# A nanobody against a Spiroplasma PTS EIIB domain

A phenylalanine at the start of a helix, just past a pair of glycines, was the most distinctive residue of the site on this target, a PTS EIIB type-3 domain-containing protein from Spiroplasma. The binder was a nanobody of 121 residues. All structures were computed, and every effect described here reflects how a predicted interface was rated, with nothing measured.

Target sequence: MKKGLLTCSGGFSTTMMAQALDNITIPDGIKWDALGISAGGFSNDTFADYEIVLVSPQIRFRFNEIKKICDSKNIKCMQIDPKLYVATQAKQLYEEIKLELAK

Starting nanobody: EVQLVESGGGLVQPGGSLRLSCAASGRTFSLPIMGWFRQAPGKGRELVASISGDGRTTYYPDSVEGRFTISRDNAKRMVYLQMNSLRAEDTAVYYCAALDISDPYDIEEYWGQGTQVTVSS

Predicted complex (target, then binder):
């Protein structure tokens, strides 16, 4: 089972989105963890063992920071389009995730 | 802007039931998604139920499905969690939360102060 990481500032939206993605991606062998970055920091090991890290709209100002870490470890990293950051758009978000994974 | 106040927590025996209530006050401009979270000692906060703004879509994790029921009364600005067949592992502080996604660039989350539920023989 491969893993993806969804990062956000809070817990409610992140939990709902990760669960919506799981419903679609688990049949394809991908499961999602959710991480709130409300208190700030993360380490080099925070993103270890993930195939891809998603940066939610609420923490988009941290994207370059997160991307640098992911790039240094050859982990895929993308911003989530705000229009897709709702549970009902999980299928469309997964299409963008698949494009990022193929790069 | 939005204030959430939980009530209905308490001590209950295993197998018993409790109904939690959450009163929402403050600015109302949409029907936010509402949820109940819980946090047991030494554990992270976990979602136990959510309900869409119109009340037609609900979600439960496997740990509580079939035992917990979320509902809402939008006219009274109330959200409820009916908890049946309670177990010791349901012991936690329960939080009401609101999620407003009407602006995709400014997603707003609001949290209550929590109400204690203790399941003990």
């Amino acid at each position: 089972m491969k893993k993806g990481l969804l990062t956000c500032s809070g817990g409610f939206s992140t939990t709902m989105m990760a669960q919506a993605l799981d419903n679609i991606t688990i049949p394809d062998g991908i499961k999602w963890d959710a991480l709130g970055i409300s208190a700030g920091g993360f380490s080099n090991d925070t993103f270890a063992d993930y195939e891809i890290v998603l940066v939610s709209p609420q923490i988009r100002f941290r994207f370059n920071e997160i991307k640098k870490i992911c790039d240094s470890k050859n982990i895929k990293c993308m911003q989530i389009d705000p229009k897709l950051y709702v549970a009902t758009q999980a299928k469309q978000l997964y299409e963008e995730i698949k494009l990022e994974l193929a790069k | 802007e939005v204030q959430l106040v939980e009530s209905g927590g308490g001590l209950v025996q295993p197998g018993g039931s409790l109904r939690l209530s959450c009163a929402a006050s403050g600015r109302t401009f949409s029907l936010p998604i509402m949820g109940w979270f819980r946090q047991a000692p030494g554990k992270g906060r976990e979602l136990v139920a959510s309900i869409s703004g119109d009340g037609r879509t609900t979600y439960y994790p496997d740990s509580v499905e079939g035992r917990f029921t979320i509902s809402r009364d939008n006219a009274k600005r109330m959200v409820y969690l009916q908890m049946n067949s309670l177990r010791a592992e349901d012991t936690a502080v329960y939080y009401c939360a609101a999620l407003d996604i009407s602006d995709p660039y400014d997603i707003e989350e609001y949290w209550g102060q929590g109400t204690q539920v203790t399941v003990s023989s």

Positions were numbered sequentially along each chain, without an antibody numbering scheme. In the starting model, the target's F12 was surrounded by the binder's I33, F37, A97, L99 and E109. Each variant was made from the running best and compared with it.

## The CDR3 loop

The first variant changed A to R at position 97 of the binder and ranked lower. The alanine had rested against the target's F12, whereas the arginine variant could not be placed with confidence. A long, charged side chain probably did not fit where a methyl group had met the ring.

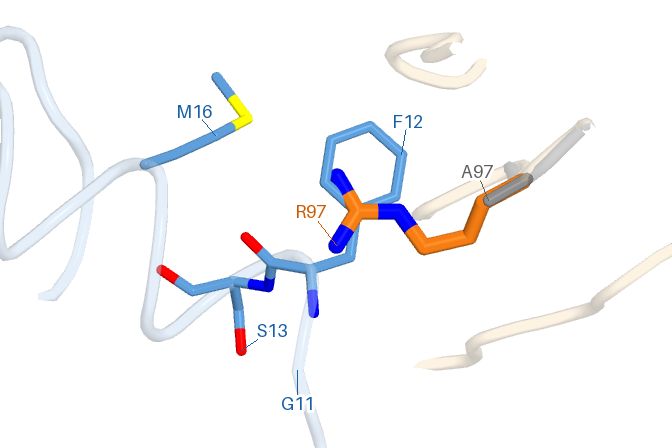
A to R at position 97, overlaid on the earlier pose near target G11, F12, S13 and M16, with the old side chain gray, the new one orange and target residues blue. In every panel, a dashed line is a polar contact in that particular model; the text goes by what most predictions agree on, which may be fewer bonds.

Changing Y to T at position 105 was disfavored by the calculation. The tyrosine had lain against the target's P82, and with threonine the binding geometry became uncertain. Aromatic rings stack well on proline, and a short, branched side chain may have been unable to cover that surface.

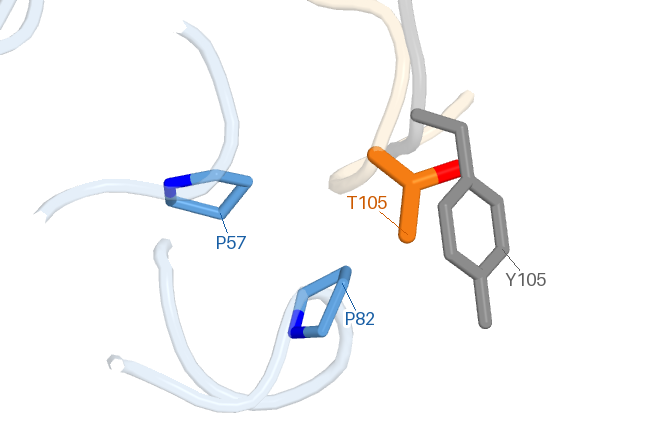
Y to T at position 105, overlaid on the earlier pose near target P57 and P82.

Replacing I with D at position 107 gave a poorer predicted binder. Isoleucine had contacted the target's Q58 and Y85, while aspartate yielded no reliable model of the complex. Partly burying a carboxylate in place of a hydrocarbon was a plausible cost.

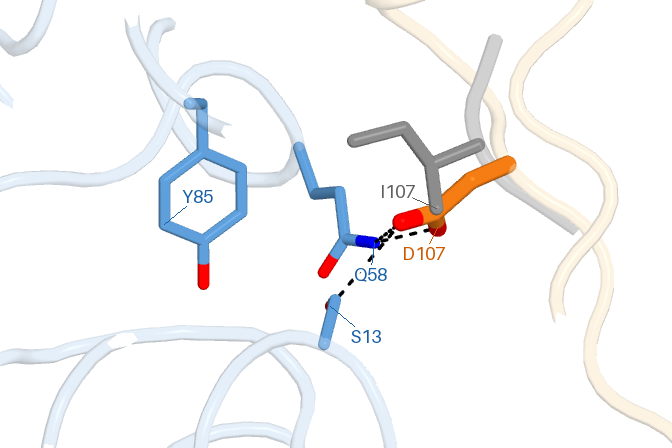
I to D at position 107, with target S13, Q58 and Y85.

The mutation of A to W at position 98 left the ranking about level. Both residues only grazed the target's F12, which suggested that the extra bulk lay away from the interface. The starting design remained the running best.

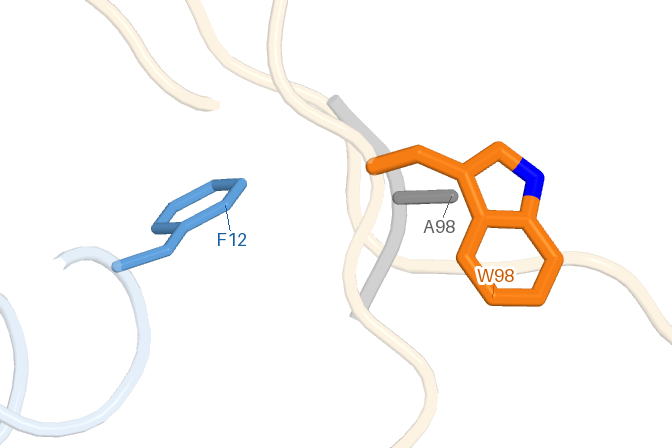
A to W at position 98, with target F12.

## CDR2 and the target helix

A variant with Y to H at position 59 was computed to be essentially neutral. Tyrosine had leaned on the target's Q19, and histidine formed a hydrogen bond with it instead. One ring apparently stood in for the other without net gain, and the mutation was not kept.

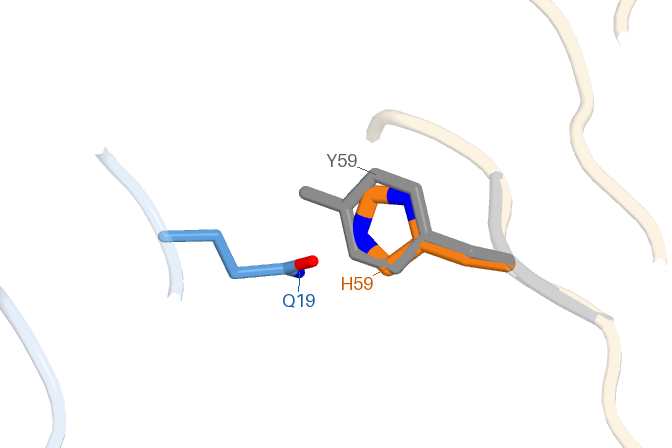
Y to H at position 59 beside target Q19, with the old binder overlaid on the new pose.

## Around F12 and P82

Combining A to W at position 98 with L to V at position 99 had a negative predicted effect. The leucine had touched the target's F12 and S13, and the double mutant had no dependable pose. Since W98 alone had been neutral, the shorter reach of valine was the likelier cause.

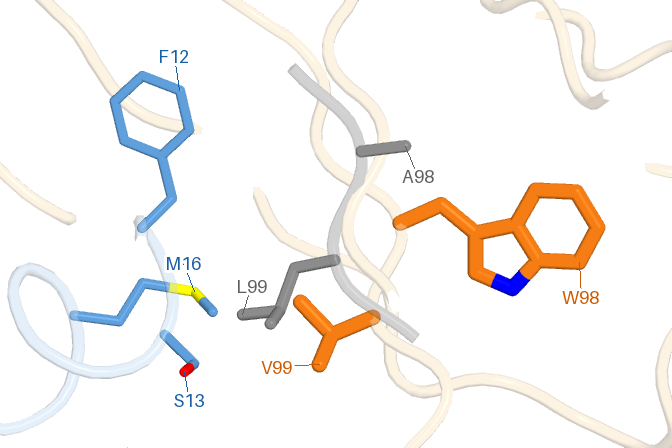
L to V at position 99 and A to W at position 98, with target F12, S13 and M16.

The pair of T to S at position 57 and Y to E at position 105 ranked lower. The binder's T57 had made no consistent target contact, while its Y105 had covered the target's P82. The variant's placement was uncertain. Loss of the ring seemed the more natural explanation, though this variant did not separate the mutations.

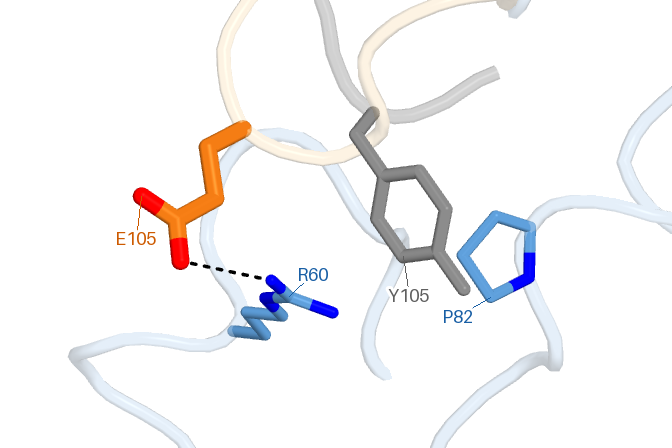
Y to E at position 105, with target R60 and P82.

M to L at position 34, together with L to Y at position 99, was computed to be unfavorable. The methionine had only brushed the target's F12, whereas the leucine had sat against F12 and S13. No clear pose emerged. Tyrosine may have crowded the phenylalanine, but an effect of L34 on the nanobody's core could not be excluded.

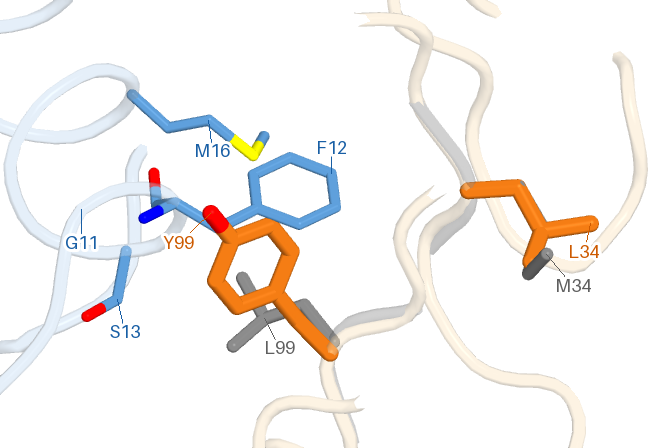
L to Y at position 99 and M to L at position 34, overlaid on the earlier pose near target G11, F12, S13 and M16.

On its own, L to N at position 99 was disfavored. The leucine's contacts with the target's F12 and S13 gave way to a poorly defined complex. Asparagine is close to leucine in size but polar, so the position appeared to need a nonpolar surface, and the valine and tyrosine variants hinted that shape mattered too.

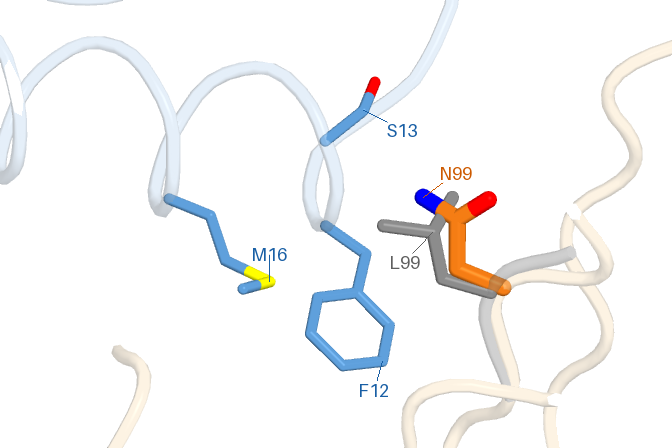
L to N at position 99, overlaid on the earlier pose near target F12, S13 and M16.

The calculation ranked G to K at position 35, in CDR1, below the running best. Glycine had been at the very edge of contact with the target's F12, and the lysine variant did not settle into a trustworthy pose. There was probably too little room beside the ring for so long a charged chain.

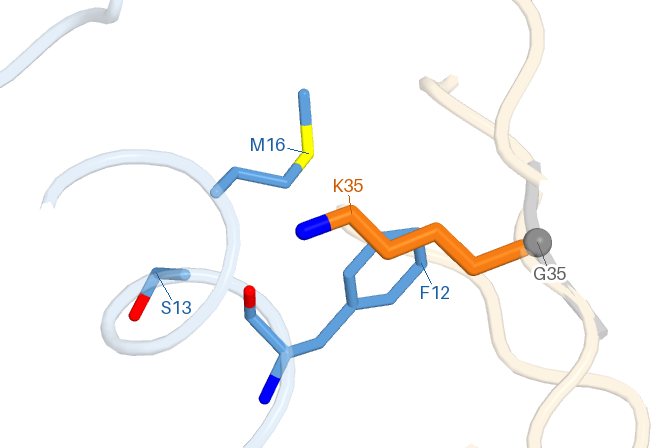
G to K at position 35, overlaid on the earlier pose near target F12, S13 and M16.

For Y to R at position 105, the predicted effect was negative. The tyrosine's contact with the target's P82 was given up, and the arrangement of the complex became doubtful. After threonine and glutamate, this suggested that neither length nor a charge of either sign replaced the aromatic ring.

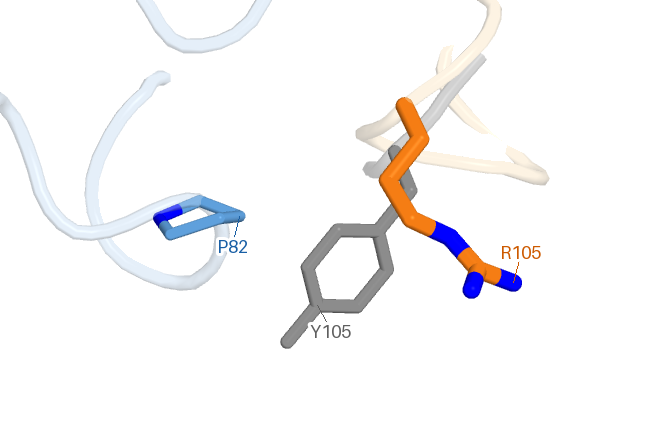
Y to R at position 105, with target P82.

A variant carrying G to N at position 35 and I to P at position 107 ranked higher. Asparagine lightly touched the target's M16 as well as F12. Proline kept the isoleucine's contact with the target's Q58 but lost the one with Y85. Elsewhere, the binder's Y59 gained contacts with the target's A87 and T88, and its D62 gained a backbone hydrogen bond to the target's N23.

These distant gains suggested that the nanobody had shifted on the target. Proline may have stiffened CDR3 without bringing in a charge as aspartate had, and asparagine may have fitted where lysine could not, but neither could be credited alone. Both were carried forward in the new running best.

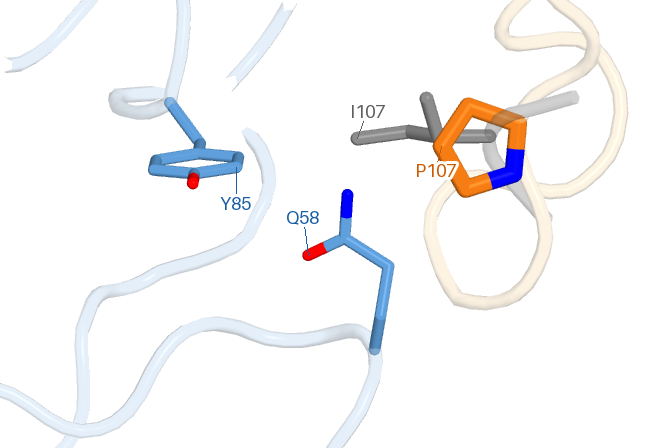
I to P at position 107, with target Q58 and Y85.

## The edges of the interface

The single mutation of T to S at position 57 was favored by the calculation. In the running best, the threonine now lay against the target's T88, and serine did the same. The contacts therefore did not explain the gain, although dropping a methyl group might have eased the fit. Serine had earlier been paired with E105 in a design where position 57 made no regular contact. This time it was kept.

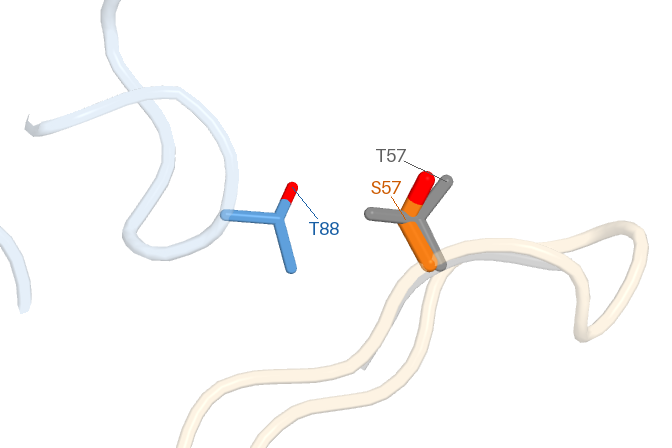
T to S at position 57, with target T88.

With S to G at position 57 and Y to K at position 59, the design ranked far lower. Serine had met the target's T88 and tyrosine had spread across A20, A87 and T88, but the variant could not be positioned reliably. Lysine was probably a poor substitute for a ring on these small residues, and glycine may have loosened CDR2. Their separate shares were unknown.

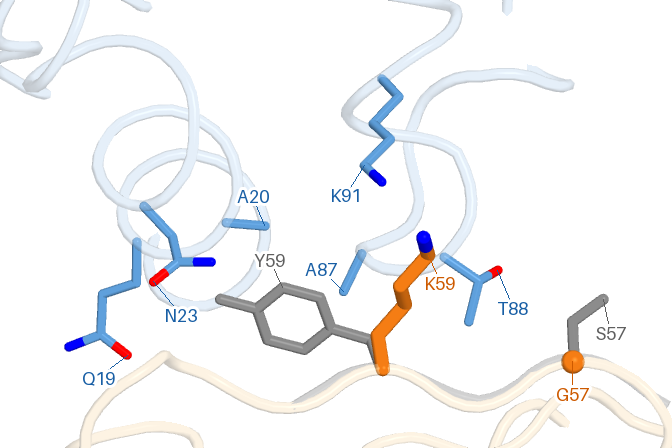
Y to K at position 59 and S to G at position 57, overlaid on the earlier pose near target Q19, A20, N23, A87, T88 and K91.

Y to E at position 105, now made alone, was computed to be unfavorable. In the running best, tyrosine touched the target's P57, R60 and P82. Glutamate contacted only R60 and formed a salt bridge with it. An exposed charge pair apparently did not repay the loss of a ring against the prolines, consistent with the earlier variants at this position.

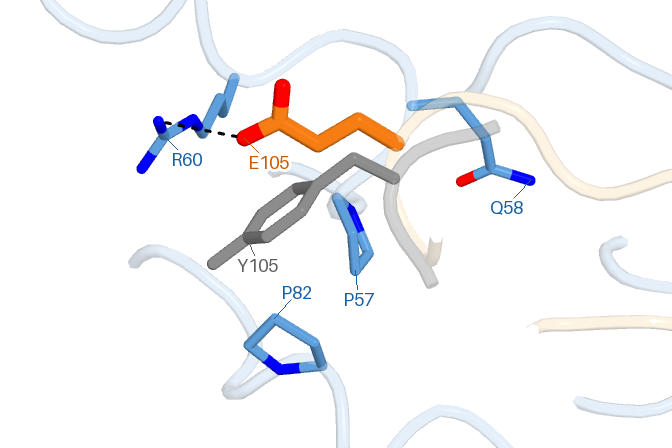
Y to E at position 105, with target P57, Q58, R60 and P82.

Changing I to H at position 33, in CDR1, produced a better predicted binder. The isoleucine, originally beside the target's F12, had by now moved against V86, and histidine kept that contact. The binder's Y59 also gained a contact with the target's N23. A flatter, more polar side chain may have allowed a small adjustment of the pose, though the local contacts did not show why. The mutation was kept.

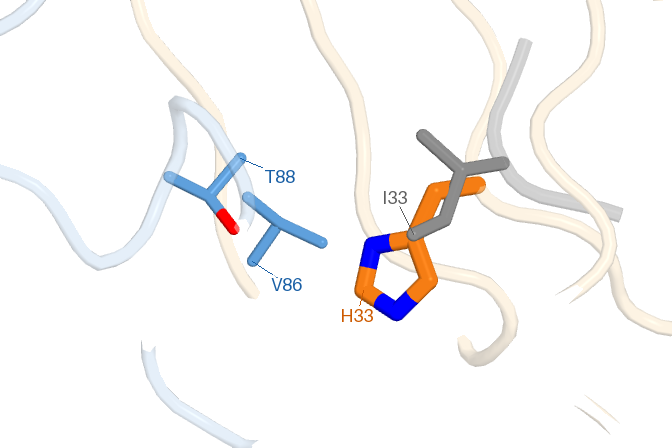
I to H at position 33, with target V86 and T88.

## The whole complex

The best design overall carried I to H at position 33, G to N at position 35, T to S at position 57 and I to P at position 107. It ranked far higher than the start, and its predicted interface was moderately confident.

Final nanobody: EVQLVESGGGLVQPGGSLRLSCAASGRTFSLPHMNWFRQAPGKGRELVASISGDGRSTYYPDSVEGRFTISRDNAKRMVYLQMNSLRAEDTAVYYCAALDISDPYDPEEYWGQGTQVTVSS

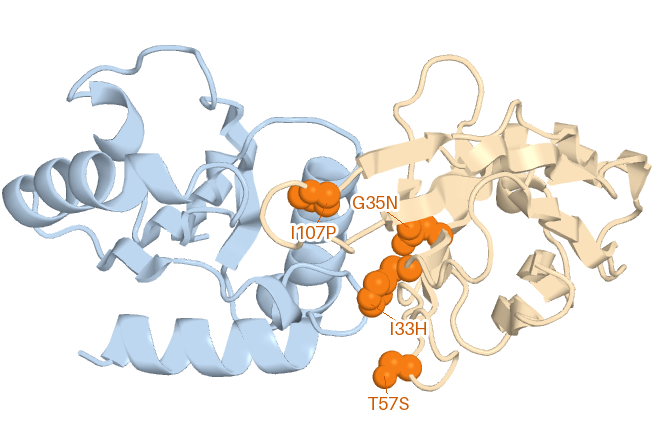
The final complex, with the target pale blue, the binder pale orange and side chains that differ from the start as orange spheres.

## What the target wanted from a binder

The predictions favored a snug, largely nonpolar enclosure for the target's F12, supplied by the binder's F37, A97, L99 and W111, with F37, L47 and L99 also covering the target's M16. Small alanine at position 97 and leucine at position 99 were preferred to the alternatives tried. The binder's E109 hydrogen-bonded to the target's S13 and to the backbone of F12 and S13, and its R45 and L47 made backbone hydrogen bonds to the target's Q19. These residues, like F37 and W111, were never varied, so their importance was inferred from the model alone.

On either side of this center, the calculation favored aromatic rings: the binder's Y105 over the target's P57, R60 and P82, and its Y59 over A20, N23, A87 and T88. Histidine at position 59 was tolerated in the starting design. The predictions also favored histidine at position 33 against the target's V86, serine at position 57 against T88, and N35 and P107 as a pair.

The changes to avoid, by these predictions, were long charged side chains beside the target's F12, aspartate at binder position 107, and trading the ring at position 105 for a polar or charged group, even one that formed a salt bridge.